Biochemist: Which surface of the target does the binder cover?

Structural biologist: A largely helical face of an HMA domain-containing protein from Aeropyrum, with an acidic stretch, a hydrophobic patch and neighboring loops. Every structure here, and every gain or loss, is computed rather than measured.

Biochemist: The target sequence is MDNTVCGEACGAVVSMLESMGFTVSVSRESYATLTGGVARRDVVRGIRTSPQPAKVSVYLRGDGSIGKVHIFVRGSLGSPRLEALEEAGASVDEVDGDTIITVKRLRLEDLGGILAIVF

The starting binder, a nanobody, is EVQLVESGGGLVQTGDSLRLSCAASGSTSLIASMAWFRQAPGKQRELVARVAINGELKYADFAKVRFTISRDTAKQTVYLQMSSLRPEDTAVYYCAVYAAPDRYWGQGTQVTVSS

The two are predicted to dock like this:
């Protein structure tokens, strides 16, 4: 795990992913904003191999809200889960039998519900 | 179980505005989206507008310019601001929420637009 100091929002994401069986790492990075400025963000990444291989990346904004969640899951999810994700505003791609899910602009308190649809 | 209460319908004249409200209660799972549908007599229920939990919006073509959907997450309430109303907008308007795997419907509120 990176030795990055983890703020309150970041710590909540780490705890949530660990409770779901992910091995979690945190990094802090600078990025260019749409207006041309530079901002910093924490990225929380979880990897697990059981019960199915999956990766989750949570990109936190400077104010602690979630800018993006990116999820990889080995295999397909099935129609009921895909419909639920579409209704929640997710983009879902199926590539070579695996599933990639992207959700932009979430409140921190909604992350658990999105993950519950997937996992 | 989700319960929905719509309000704000009524009889108005062409060109008028109305604001519909719908409050949701009772959900124990994520409300993935809140939406408005409408149904004129003898027609199929059709989407008017939808707002996803992440804020993504969807509008039917007829609603894109004249209607605005919004959501107050603290109150679990969705609104539909309707402007420049026309007689063809006459219908029962239904609030809907999607809380997977089910979609829940309100009882509907009548909107009638006279010429």

Numbering is sequential along each chain, not antibody-style, and all swaps are in the binder. What does serine 33 to aspartate, in CDR1, do?

Structural biologist: Predicted affinity falls sharply. Ser33 hydrogen-bonds to target Glu87, which an aspartate would probably repel. The variant has no reliable pose, so that is an inference.

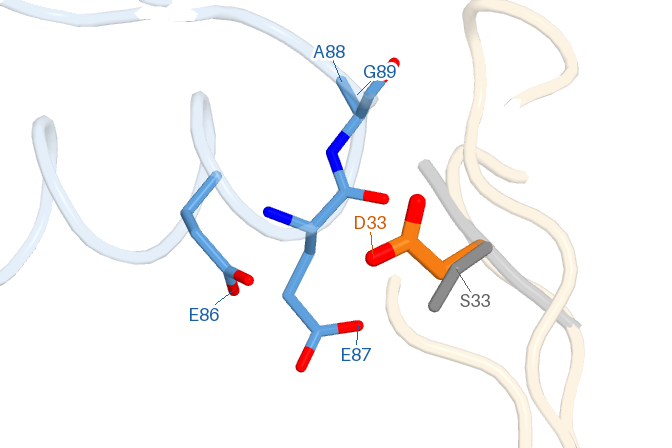
Serine 33 to aspartate, overlaid on the earlier pose near target Glu87, with the old side chain gray, the new orange and target residues blue. Only one of the repeated predictions is pictured each time, with dashes for its possible hydrogen bonds; the text follows the consensus of the predictions, so the two can differ.

Biochemist: And isoleucine 53 to valine in CDR2, with tyrosine 98 to isoleucine in CDR3?

Structural biologist: That is expected to be a much weaker binder, with uncertain placement. Ile53 rests against target Ala88 and Asp110, and Tyr98 against Glu83, Ala84 and Glu87. Both replacements are smaller and may leave gaps, but their effects can't be separated.

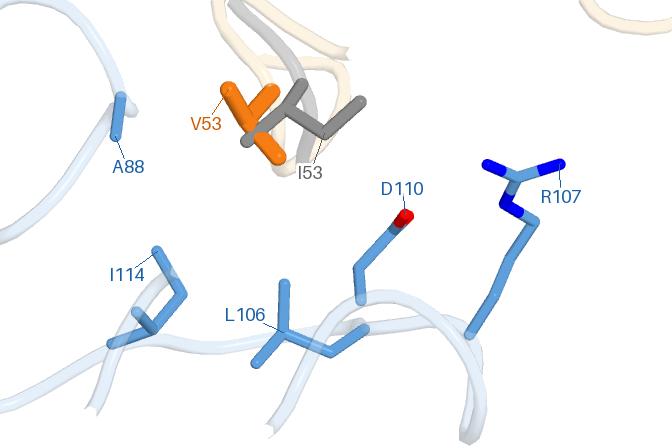
Isoleucine 53 to valine, overlaid on the earlier pose near target Ala88 and Asp110.

Biochemist: What about serine 33 to asparagine?

Structural biologist: It is predicted to weaken binding greatly, and no dependable pose emerges. Asparagine is neutral, so repulsion can't be the whole story here. Serine's short hydroxyl may simply fit target Glu87 better than a longer group.

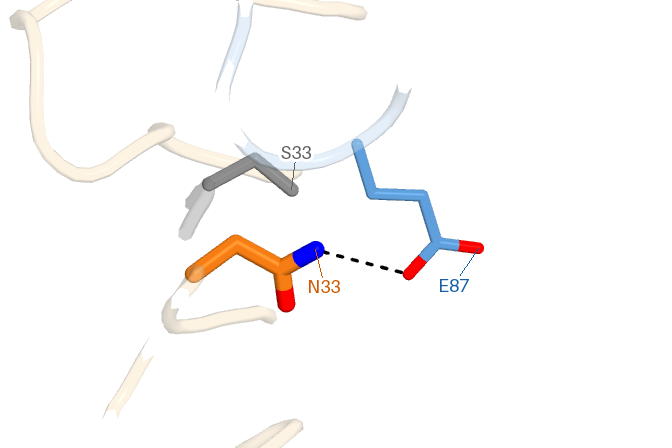
Serine 33 to asparagine, beside target Glu87.

Biochemist: The next step pairs serine 33 to glycine with asparagine 54 to aspartate in CDR2.

Structural biologist: Predicted affinity drops steeply, leaving the pose unclear. Glycine lacks the hydroxyl that meets target Glu87. Asn54 hydrogen-bonds to the target backbone at Gly89 and Lys104, and aspartate cannot donate such bonds. Either loss could matter.

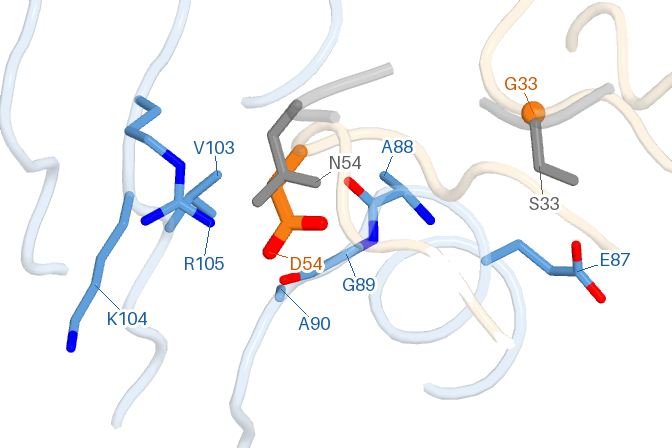
Asparagine 54 to aspartate and serine 33 to glycine, overlaid on the earlier pose near target Glu87, Gly89 and Lys104.

Biochemist: How does alanine 100 to leucine, in CDR3, fare?

Structural biologist: It is predicted to destabilize the complex severely. Ala100 only grazes target Ala84. Leucine may be too bulky there, but with no trustworthy pose the contacts don't settle it.

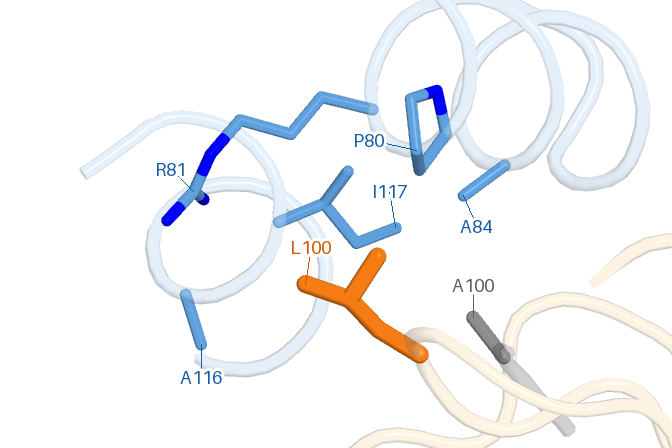
Alanine 100 to leucine, near target Ala84 and Ile117.

Biochemist: Serine 33 to alanine, together with glutamate 56 to glycine in CDR2?

Structural biologist: The pair is predicted to impair binding badly, and its position is unresolved. It removes both the hydroxyl bonded to target Glu87 and the acid that lies against Gly89 and forms a salt bridge with Arg105.

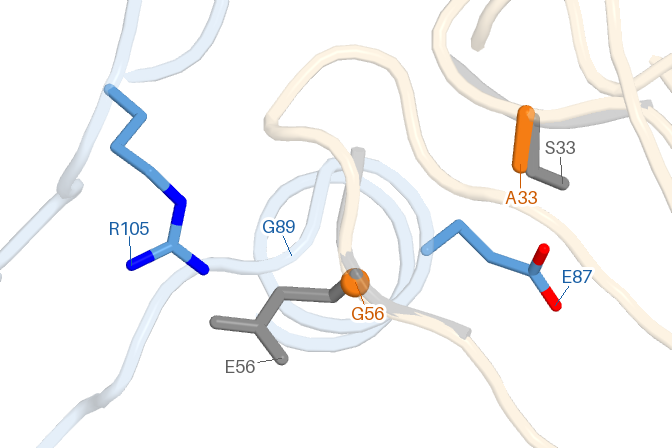
Serine 33 to alanine and glutamate 56 to glycine, overlaid on the earlier pose near target Glu87 and Arg105.

Biochemist: And serine 33 to aspartate with glutamate 56 to lysine?

Structural biologist: A far weaker binder is expected, again without a credible pose. Like charges would face each other at both target Glu87 and Arg105. The aspartate alone already gives a large predicted loss, so this says little about the lysine.

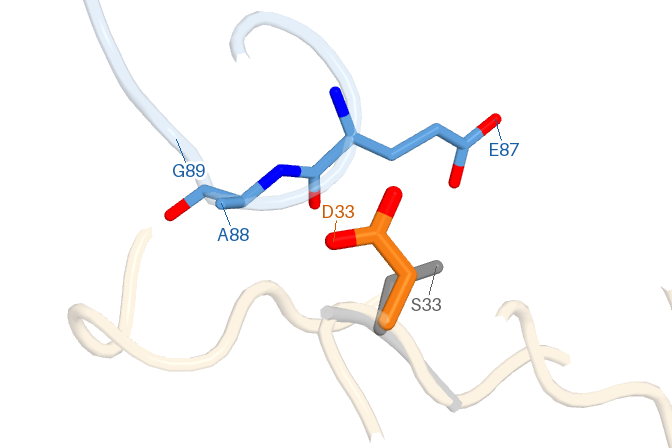
Serine 33 to aspartate, overlaid on the earlier pose near target Glu87 and Ala88.

Biochemist: What happens with asparagine 54 to arginine?

Structural biologist: Predicted affinity falls a long way, and the docking is doubtful. Asparagine's compact amide reaches the target backbone at Gly89 and Lys104. Arginine may be too long for that, and brings positive charge toward target Arg105.

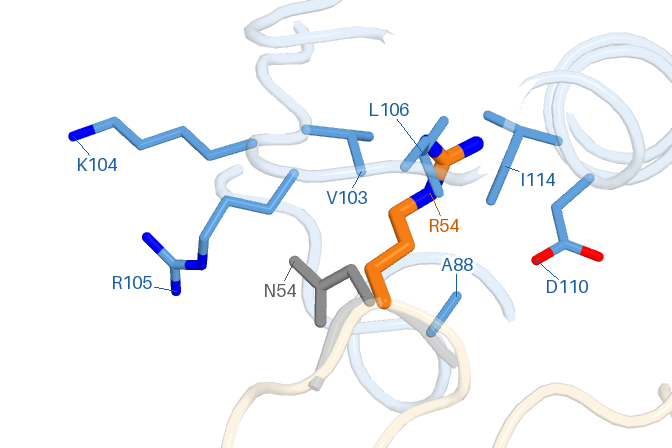
Asparagine 54 to arginine, overlaid on the earlier pose near target Lys104 and Arg105.

Biochemist: Arginine 103 to serine, in CDR3?

Structural biologist: That is predicted to weaken binding drastically, with no settled pose. Binder Arg103 forms a salt bridge with target Glu87, and serine has neither the charge nor the reach to replace it. The starting design remains the current lead.

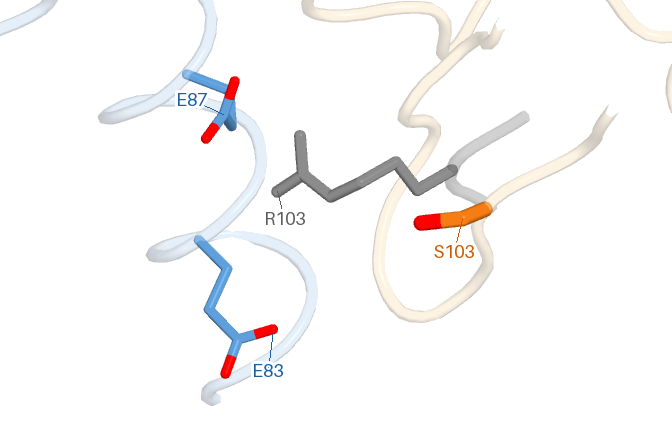
Arginine 103 to serine, near target Glu83 and Glu87.

Biochemist: What does leucine 30 to phenylalanine, in CDR1, do?

Structural biologist: It is predicted to strengthen binding, and becomes the current lead. Leucine touches target Gly113 and Ile114, while the ring also reaches Asp110 and Ile117. Glycine has no side chain, which plausibly lets a flat ring lie close against the helix. Framework Thr73 loses contact with target Arg107.

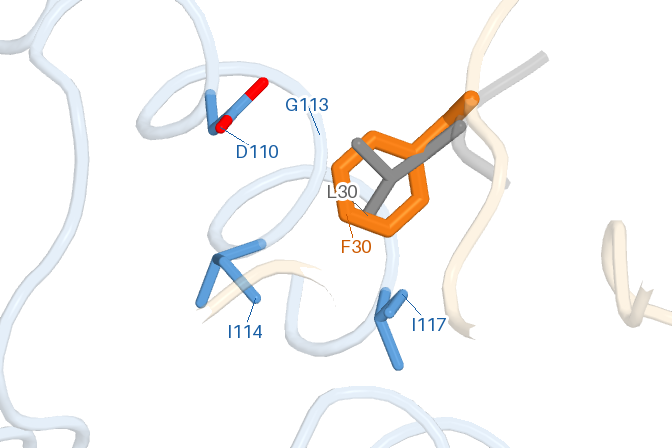
Leucine 30 to phenylalanine, with target Asp110, Gly113, Ile114 and Ile117.

Biochemist: On that background, arginine 50 to tyrosine in CDR2, plus arginine 103 to isoleucine?

Structural biologist: Together they are predicted to destabilize the complex greatly, and the pose is unreliable. Both arginines form salt bridges with target Glu87, which neutral replacements cannot do. Losing Arg103 might be enough, judging from the serine variant.

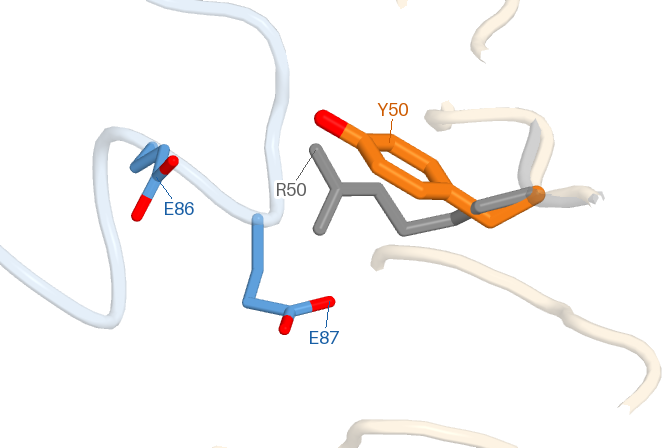
Arginine 50 to tyrosine, overlaid on the earlier pose near target Glu86 and Glu87.

Biochemist: And alanine 52 to serine in CDR2, with tyrosine 98 to arginine?

Structural biologist: Predicted affinity rises, and both swaps join Phe30 in the current lead. Ser52 keeps alanine's contact with target Ala88 and adds a hydrogen bond to the Glu87 backbone. Arg98 forms salt bridges with target Glu83 and Glu87, where tyrosine only made packing contacts. Both suit this acidic helix, though neither can take sole credit.

Elsewhere, binder Ala100 gains contact with target Ile117, while binder Ala32 loses its contact with Glu87 and Arg50 its salt bridge there.

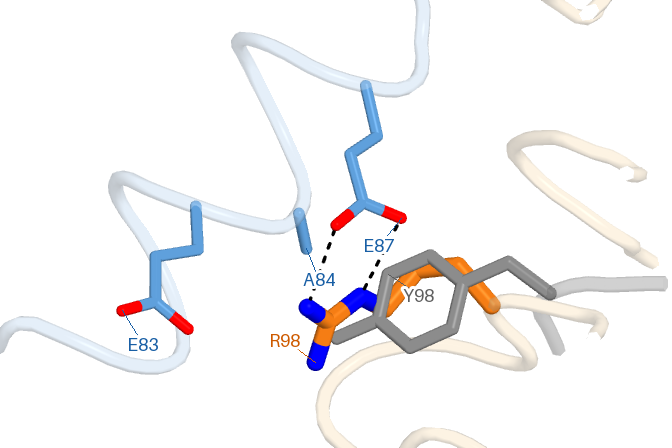
Tyrosine 98 to arginine, with target Glu83, Ala84 and Glu87.

Biochemist: Then serine 52 to methionine?

Structural biologist: This is expected to be a much weaker binder. Methionine touches target Glu87, Ala88 and Gly89, but gives up the backbone hydrogen bond. Alanine lacks that bond too and is tolerated, so bulk is probably part of the cost.

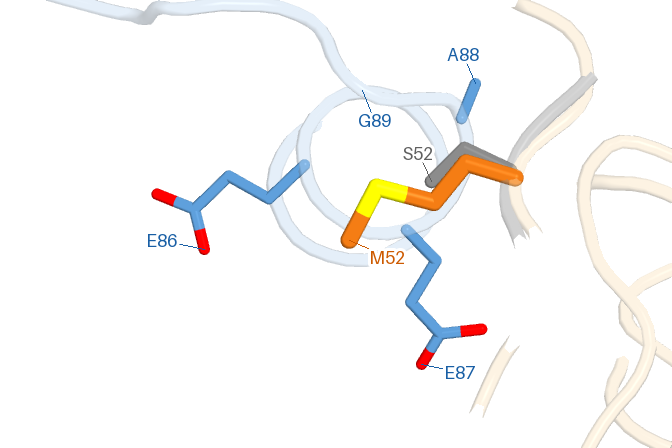
Serine 52 to methionine, with target Glu87, Ala88 and Gly89.

Biochemist: Phenylalanine 30 to glutamate, with serine 52 to glycine?

Structural biologist: They are predicted to impair binding severely, and no convincing pose remains. Glutamate would replace the ring with a charge beside target Ile114 and acidic Asp110, while glycine drops the hydrogen bond to the Glu87 backbone. Either could contribute.

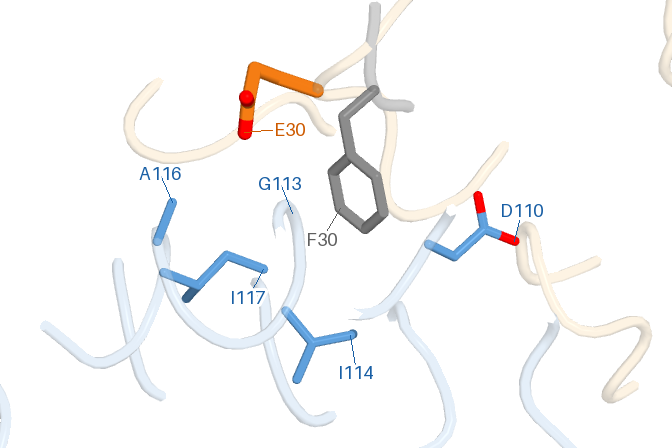
Phenylalanine 30 to glutamate, overlaid on the earlier pose near target Asp110, Gly113 and Ile114.

Biochemist: What about serine 33 to alanine with arginine 50 to asparagine?

Structural biologist: Predicted affinity falls. Ala33 still touches target Glu87 but loses the hydrogen bond. Asn50 bonds to that residue's backbone in place of arginine's packing, apparently without making up the difference. Binder Ile53 also loses target Ala88, and binder Glu56 its salt bridge with Arg105.

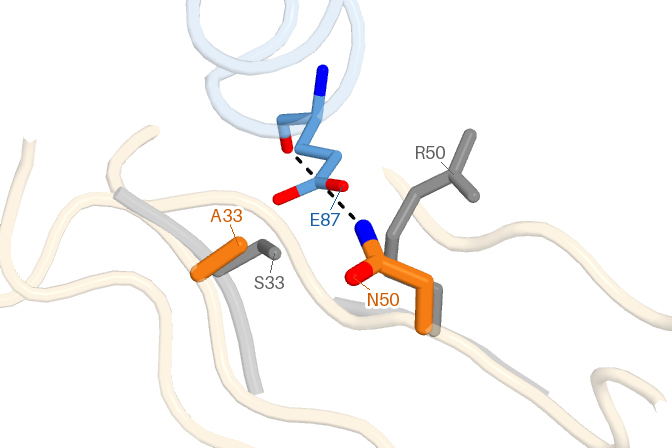
Serine 33 to alanine and arginine 50 to asparagine, beside target Glu87.

Biochemist: How does proline 101 to valine, in CDR3, fare?

Structural biologist: It is predicted to improve binding, and enters the current lead. Proline only brushes target Pro80 and Ala84, whereas valine sits against Pro80 and Arg81. The branched side chain may fit this end of the helix more snugly, or the loop may relax without proline. Binder Ala100 loses contact with target Ile117.

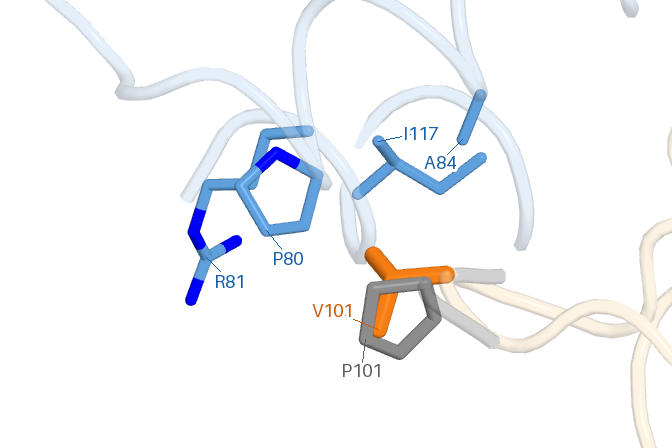
Proline 101 to valine, with target Pro80, Arg81 and Ala84.

Biochemist: And alanine 32 to asparagine, in CDR1?

Structural biologist: That is predicted to weaken binding. Asparagine keeps the contact with target Ala88 and adds Ile117, but binder Phe30 loses Asp110, Ile114 and Ile117. The larger, polar side chain seems to displace the ring from its patch.

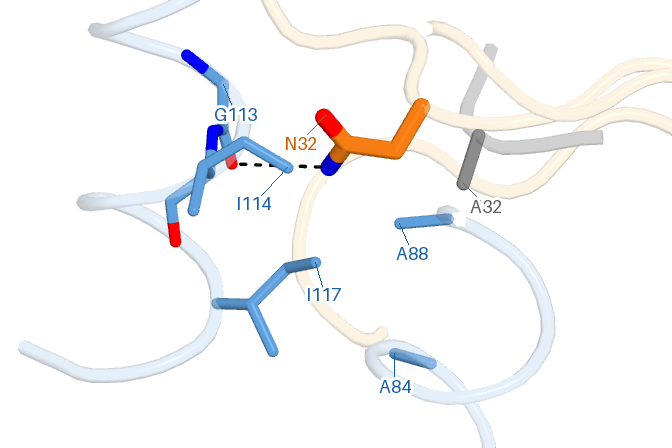
Alanine 32 to asparagine, near target Ala88, Ile114 and Ile117.

Biochemist: Which design is best overall?

Structural biologist: The one carrying Phe30, Ser52, Arg98 and Val101. It is expected to be a far stronger binder than the start, and its interface is predicted with confidence.

Its sequence is EVQLVESGGGLVQTGDSLRLSCAASGSTSFIASMAWFRQAPGKQRELVARVSINGELKYADFAKVRFTISRDTAKQTVYLQMSSLRPEDTAVYYCAVRAAVDRYWGQGTQVTVSS

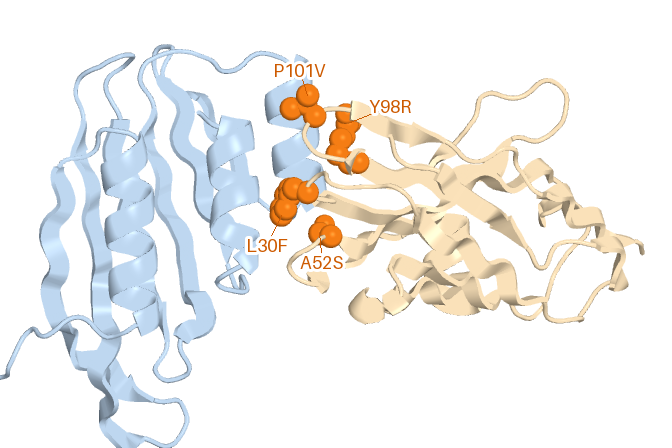
The final complex, with the target pale blue, the binder pale orange and side chains that differ from the start as orange spheres.

Biochemist: So what does this target want from a binder?

Structural biologist: The predictions favor surrounding target Glu87 with positive charges and hydrogen-bond donors. Binder Arg98 and Arg103 supply salt bridges, Ser33 bonds to the glutamate, Ser52 to its backbone, and Arg50 lies against it. Arg98 also pairs with target Glu83.

Around that center, they favor an aromatic ring at binder position 30 over target Gly113, Ile114 and Ile117, and valine at 101 against Pro80 and Arg81. Binder Ala32 and Ile53 provide nonpolar cover for target Ala88, and Asn54 offers a compact amide to the Lys104 backbone.

They argue against replacing binder Ser33, especially with an acid, removing the charge at 103, or adding bulk at 32, 52, 54 or 100. An extra contact seems worth little if it costs a hydrogen bond or dislodges a well-seated neighbor.